Student: The target is a DUF370 domain-containing protein from Bacillota: MYLHIGDNQMIDIKKILAIFKVHPKKTEKSNPLEHYYKKLIILGSGNIKDVRCYIVTEEYLYGTPITLETIICRYKQLFSS

The starting minibinder is: MKKVKDMSEKEIKQAAKDFAKQILREYEEAVKKGETSFLIVKFPLGGFEWEFLNPTPKAARKAADEAERIIFLLLLNQ

A model of the two together, with the target as the first chain:
């Protein structure tokens, strides 16, 4: 079962550890997650300032402009057909 | 309530640890209720919400560890 997380990226829901909402600072000059152990992938514009939520997996951290509310809605739809 | 900008690095580390512990407590409570598909934990500093999709005890601990690291970095770079 696969979930759309932006930019036509589909991810196996079994690989998702956590999803969290963020409010990025408007003047962010550097990537504060640069020292994070997982590979960071920014979807959409590629600009961290546009990220609305992060999706944590075993291998990658995805930043997406799609809101947490939308992601939850898509996830629930996978189980309601 | 203390603003994040007024917090020391030690205080930020502790807040990140407390958030990770809150995730694990709320996961355990959700399991008791049979509500393991979705868990949202709000962190009162920084406005974070967590969602545990199809969680296991191992996945919940790993998610809490990742949350601790992420929260620390975001708050430190306010």
């Amino acid at each position: 079962m696969y979930l759309h997380i932006g930019d036509n990226q589909m991810i196996d829901i079994k690989k998702i550890l956590a999803i969290f909402k963020v409010h990025p600072k408007k003047t962010e000059k550097s990537n504060p997650l640069e020292h994070y152990y997982k590979k960071l992938i920014i979807l959409g514009s590629g600009n961290i300032k546009d990220v609305r939520c992060y999706i944590v997996t075993e291998e990658y951290l995805y930043g997406t402009p799609i809101t947490l509310e939308t992601i939850i809605c898509r996830y629930k739809q996978l189980f309601s057909s | 309530m203390k603003k994040v900008k007024d917090m020391s690095e030690k205080e930020i580390k502790q807040a990140a640890k407390d958030f990770a512990k809150q995730i694990l407590r709320e996961y355990e409570e959700a399991v008791k209720k049979g509500e393991t598909s979705f868990l949202i934990v709000k962190f009162p500093l920084g406005g974070f919400e967590w969602e545990f999709l199809n969680p296991t005890p191992k996945a919940a601990r790993k998610a809490a560890d990742e949350a601790e690291r992420i929260i620390f970095l975001l708050l430190l770079n306010q």

Tutor: All the structures and binding effects we discuss are predicted by computation, and none is measured.

Student: The first step is F48D/K62H. The binder's loop residue Phe48 rests on target Val22, while Lys62, in helix 2, touches target Leu17 and forms a salt bridge with Glu58. What happens?

Tutor: Predicted affinity decreases, so the starting design remains the parent, the best so far on which each step builds. The variant cannot be placed reliably, leaving its contacts unknown. Losing either the aromatic ring or the positive charge could be responsible.

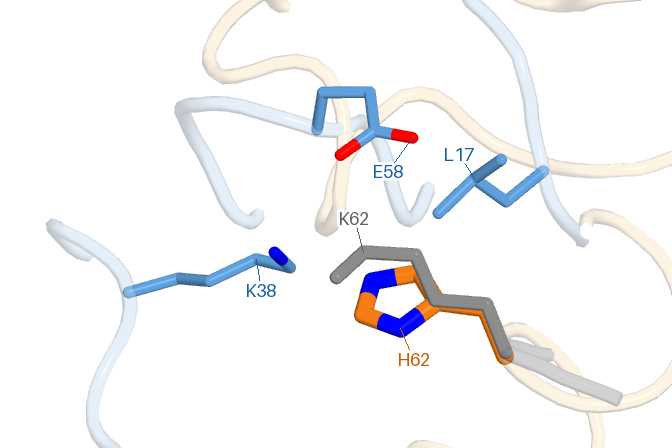
K62H laid onto the parent's pose, with the old side chain gray, the new one orange, and target Leu17, Lys38 and Glu58 blue. Dashes in these pictures mark polar contacts in a single prediction; the description keeps to bonds found in a majority of the models.

Student: What about A59K? Ala59, in helix 2, only grazes target Leu17.

Tutor: Predicted affinity increases, and this becomes the parent. Lys59 hydrogen-bonds to the backbone of target Ile16, although binder Asn54 loses its bond to target Tyr75. Lysine's length and terminal amine probably let it reach a carbonyl that alanine cannot use.

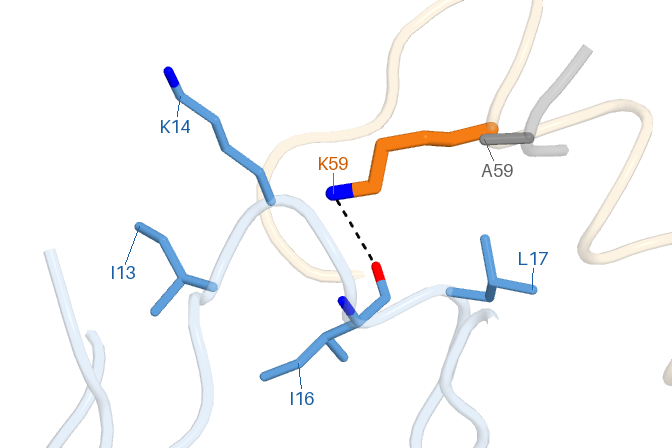
A59K beside target Ile13, Lys14, Ile16 and Leu17.

Student: On the same helix, Ala63 sits against target Leu17. How does A63F fare?

Tutor: It is inferior by the score and is dropped. Phe63 contacts target Ala18 instead, and binder Glu49 comes near the like-charged target Glu69. The ring may be too bulky where the helix lies close to the target's strand.

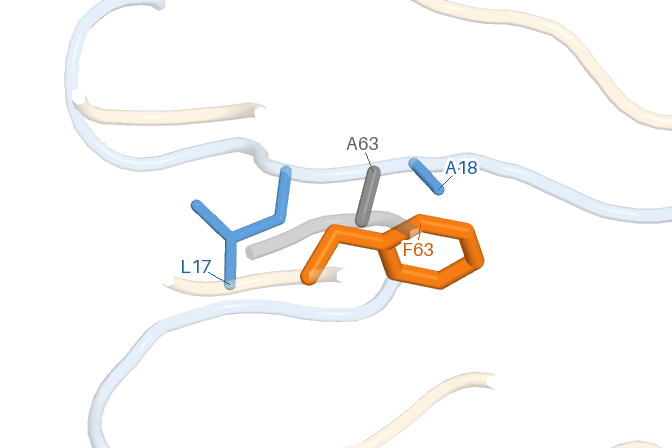
A63F with target Leu17 and Ala18.

Student: Next is F48Y/E51L. Phe48 touches target Val22. Glu51, in strand 2, pairs its backbone with target Ile19 and leans on Leu68.

Tutor: The pair is superior by the score, and both substitutions carry forward. Leu51 keeps the backbone pairing and nestles among target Ile19, Leu68 and Ile72, while Tyr48 only brushes Lys21 and His23. Replacing a charge with leucine in that hydrophobic patch is the likeliest explanation, though neither substitution is tested alone.

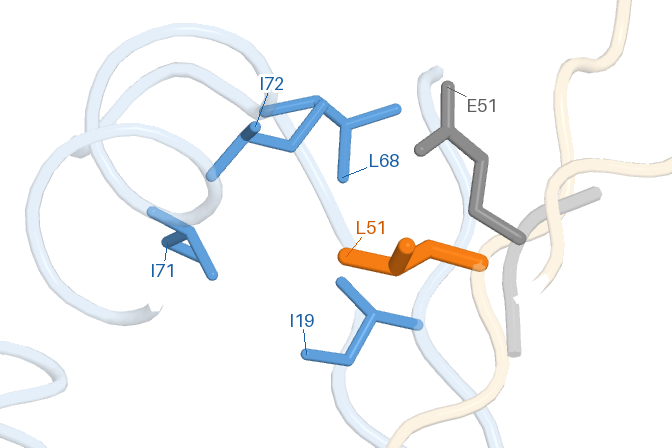
E51L among target Ile19, Leu68, Ile71 and Ile72.

Student: And L53F/K59L? Leu53, in strand 2, contacts target Ile13 and Tyr75. Lys59 now bonds to the backbone of target Ile13 and Ile16 and lies along Leu17.

Tutor: Predicted affinity decreases, so the parent stays. Phe53 meets target Ile16, Ile19 and Tyr75. Leu59 still touches Leu17, but its side chain cannot donate hydrogen bonds. That loss plausibly matters, although the larger ring at 53 may share the blame.

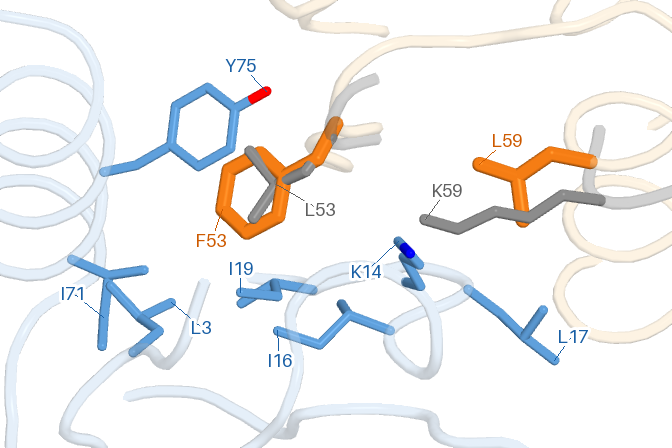
L53F/K59L with nearby target residues, including Ile16, Leu17, Ile19 and Tyr75.

Student: Phe38, in strand 1, lies against target Tyr75 and Lys76. What does F38M do?

Tutor: Predicted affinity is essentially unchanged, and the parent keeps phenylalanine. Met38 contacts target Ile72 and Tyr75, suggesting that a flexible nonpolar chain covers this helix about as well as a ring.

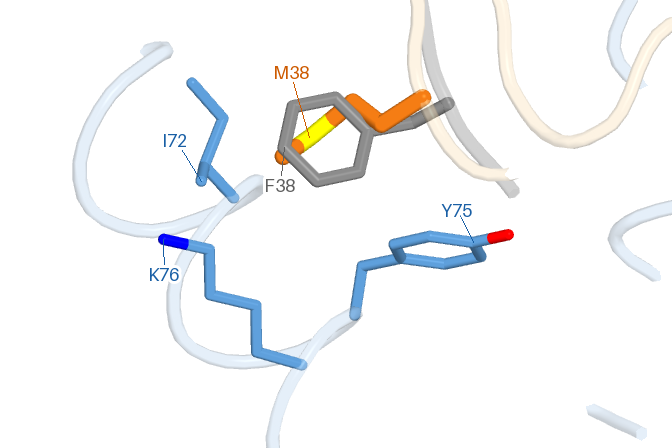
F38M against target Ile72, Tyr75 and Lys76.

Student: How about I40V/L53R? Ile40, in strand 1, makes only glancing contact with target Ile72, and Leu53 touches Ile13 and Tyr75.

Tutor: By the score, this variant is inferior, and it is set aside. Val40 has no stable contact, and Arg53 lies against target Tyr75 and Phe79. Binder Ser37 and Lys59 lose their hydrogen bonds to the target. A charge may sit poorly in the largely nonpolar surroundings of 53, but its effect cannot be separated from the shortening at 40.

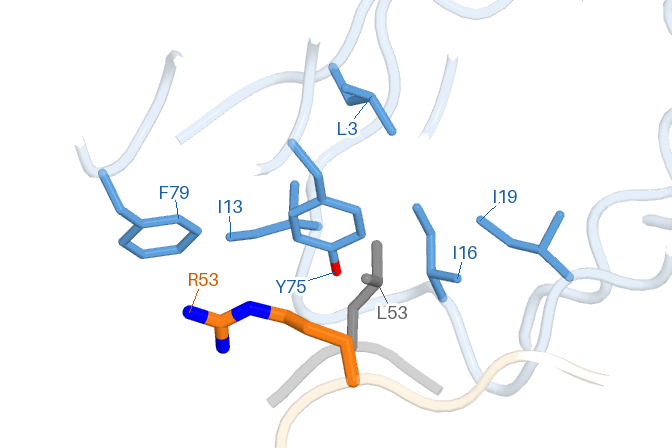
L53R with target residues including Ile13, Ile19, Tyr75 and Phe79.

Student: Glu66, in helix 2, hydrogen-bonds to target Tyr36 and Tyr37, touches Val56 and forms a salt bridge with Lys38. What follows from E66L?

Tutor: A decrease in predicted affinity, so Glu66 stays. Leu66 only skims target Leu17, Tyr37 and Val56. It probably takes up room beside polar groups while offering them no partner.

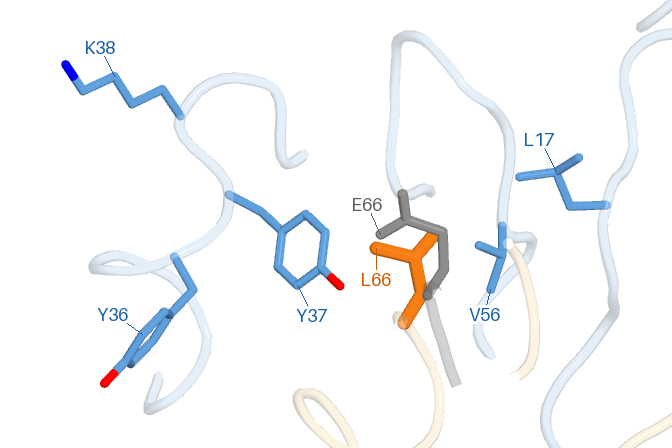
E66L near target Leu17, Tyr36, Tyr37, Lys38 and Val56.

Student: The binder's loop residue Ser37 hydrogen-bonds through its backbone to target Tyr75. What about S37D?

Tutor: The two are about level by the score, and serine is retained. Asp37 makes the same bond, which presumably depends little on the side chain because it comes from the main chain.

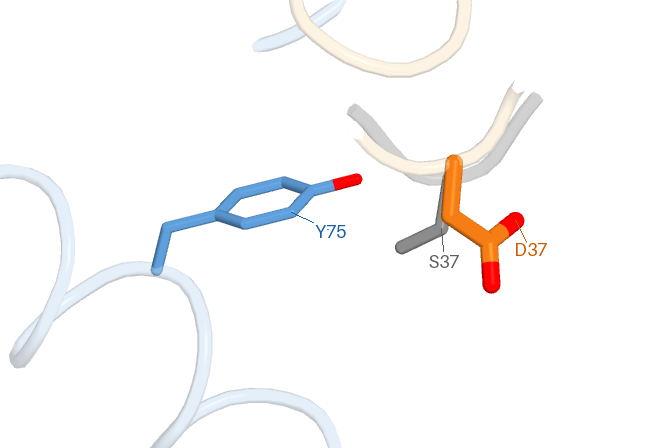
S37D next to target Tyr75.

Student: Returning to Glu66 and its polar links to target Tyr36, Tyr37 and Lys38, how does E66W do?

Tutor: Predicted affinity decreases sharply, and the parent stands. Trp66 spreads over target Leu17, Tyr36, Tyr37 and Val56, without the hydrogen bonds or salt bridge. So large a ring likely crowds the site and shields polar groups from water, at a cost its packing cannot repay.

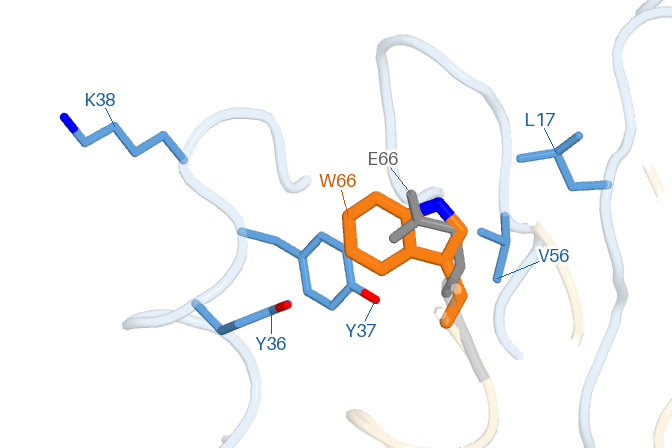
E66W amid target Leu17, Tyr36, Tyr37, Lys38 and Val56.

Student: And E66A, replacing that same glutamate beside the target's tyrosines and Lys38?

Tutor: Predicted affinity hardly moves, and the parent is kept. Ala66 has just faint contact with target Tyr36 and Val56. Glutamate's bonds therefore seem dispensable, perhaps because they only offset the cost of taking its charge out of water. This points to nonpolar bulk as the trouble with leucine and tryptophan.

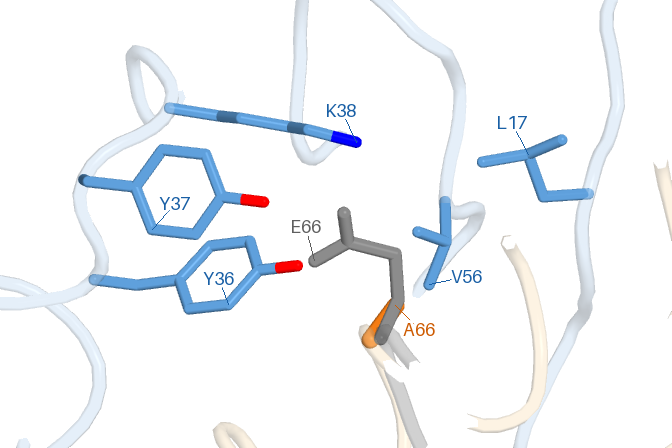
E66A with target Leu17, Tyr36, Tyr37, Lys38 and Val56.

Student: Trp50, in strand 2, covers target Ala18 and Phe20. What is the result of W50K?

Tutor: It is far inferior by the score and is discarded. Lys50 finds no lasting contact, binder Phe52 leaves target Ala18, and Lys59 loses its bonds to the target backbone. The hydrophobic face of the target's strand apparently needs a broad nonpolar cover, which lysine cannot supply.

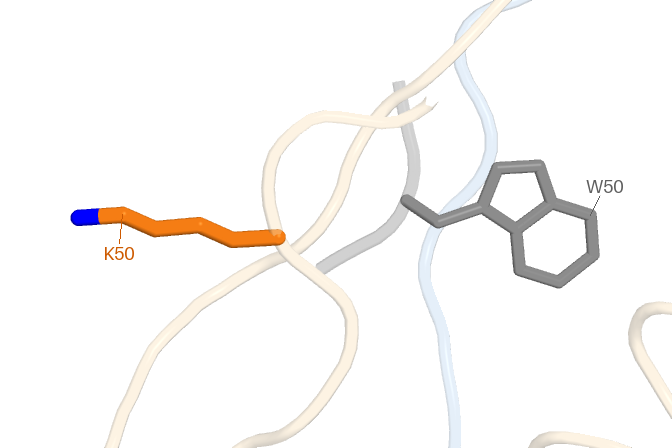
W50K with the parent laid onto the new pose and no target residue near enough to draw.

Student: What about A63G, where binder Ala63 still touches target Leu17?

Tutor: Predicted affinity increases, and Gly63 joins the parent. It scarcely reaches Leu17, but binder Tyr48 gains contact with target Val22, and Leu53 with target Ile19. Glycine usually destabilizes a helix, yet here less bulk may let the binder settle more snugly, consistent with the result for phenylalanine.

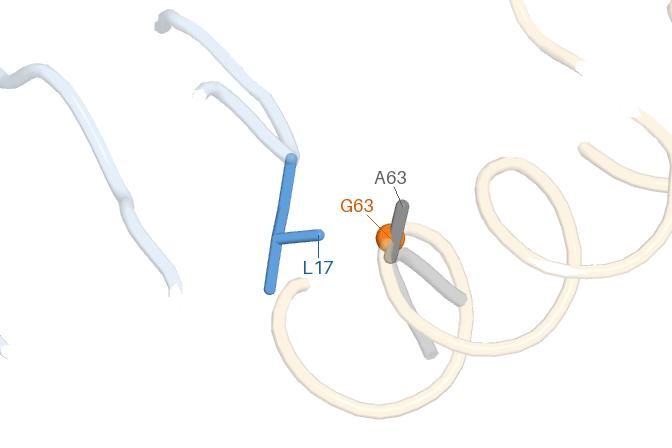
A63G beside target Leu17.

Student: Ala60, in helix 2, has no consistent contact with the target. How does A60L compare?

Tutor: It is superior by the score and becomes the parent. Leu60 does not engage the target either. Elsewhere, binder Ile70 gains target Leu33, while Tyr48 loses Val22. These contacts do not clearly explain the result, though better packing within the binder is possible.

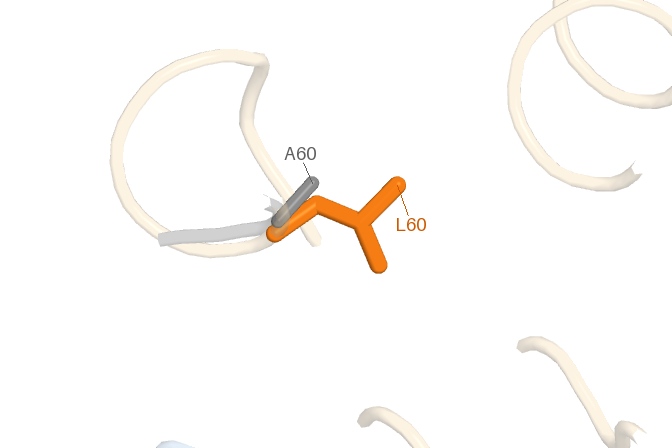
A60L, with no target residue close enough to show.

Student: Next is W50F/N54S. Trp50 lies on target Ala18 and Phe20, and the loop residue Asn54 lightly touches target Ile13 and Tyr75.

Tutor: There is little change in predicted affinity, so neither is adopted. Phe50 keeps contact with target Phe20, and Ser54 hydrogen-bonds to Tyr75 through both backbone and side chain. A smaller ring may suffice, or serine's bonds may mask a loss.

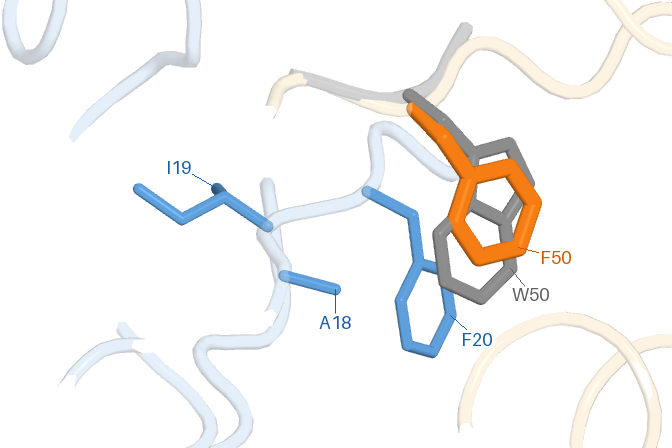
W50F over target Ala18, Ile19 and Phe20.

Student: And W50T/F52W? Both strand 2 residues touch target Ala18, and Trp50 also contacts Phe20.

Tutor: Predicted affinity decreases, and the parent is retained. Thr50 touches target Phe20, while Trp52 reaches Leu17 and Ala18. Threonine may cover too little of the patch, in keeping with a preference for a ring at 50, but Trp52 could carry its own cost.

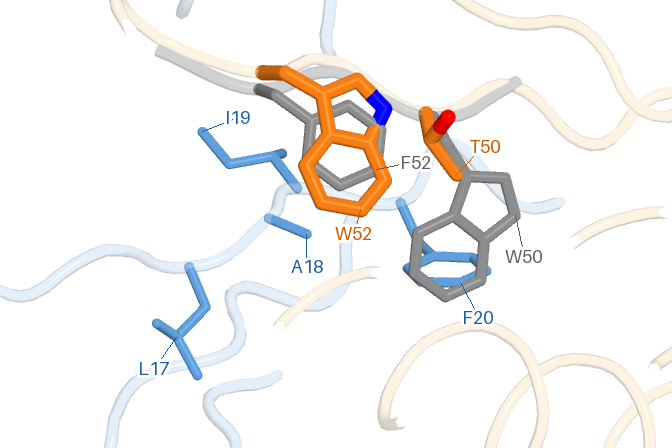
W50T/F52W along target Leu17, Ala18, Ile19 and Phe20.

Student: Which design is best overall?

Tutor: The one carrying F48Y/E51L/A59K/A60L/A63G, which is far superior to the start by the score and has a confidently predicted interface: MKKVKDMSEKEIKQAAKDFAKQILREYEEAVKKGETSFLIVKFPLGGYEWLFLNPTPKKLRKGADEAERIIFLLLLNQ

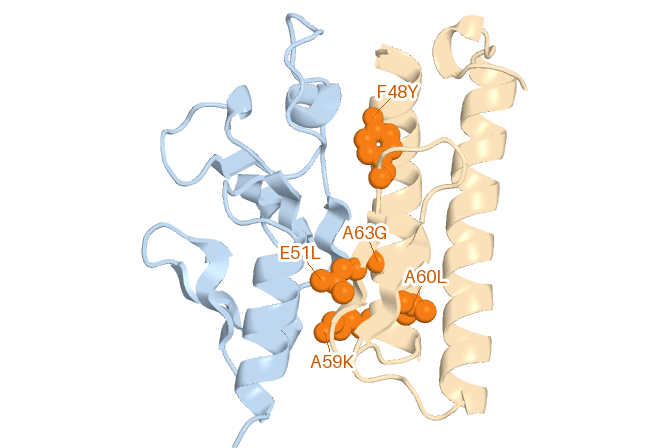
The final complex, with the target pale blue, the binder pale orange and side chains that differ from the start as orange spheres.

Student: So what does this target want from a binder?

Tutor: The predictions favor a strand that pairs with the target's own, joining the backbones of binder Glu49 and Leu51 to target Lys21 and Ile19. Its middle is best kept nonpolar: an aromatic at 50 over target Ala18 and Phe20, leucine at 51 toward Leu68 and Ile72, and probably leucine at 53 against Ile19 and Tyr75. The evidence for 51 and 53 comes only from paired substitutions. Either phenylalanine or methionine serves at 38.

On helix 2, they favor lysine at 59 reaching the target backbone, leucine at 60 for uncertain reasons, glycine at 63, and glutamate or alanine at 66. Binder Lys62 pairs with target Glu58, while the unvaried Ile70, Leu73 and Leu74 cover the region around target Leu33 and Tyr36. The predictions argue against a ring at 63, bulky nonpolar residues at 66, lysine at 50 and, more tentatively, charges at 51 or 53.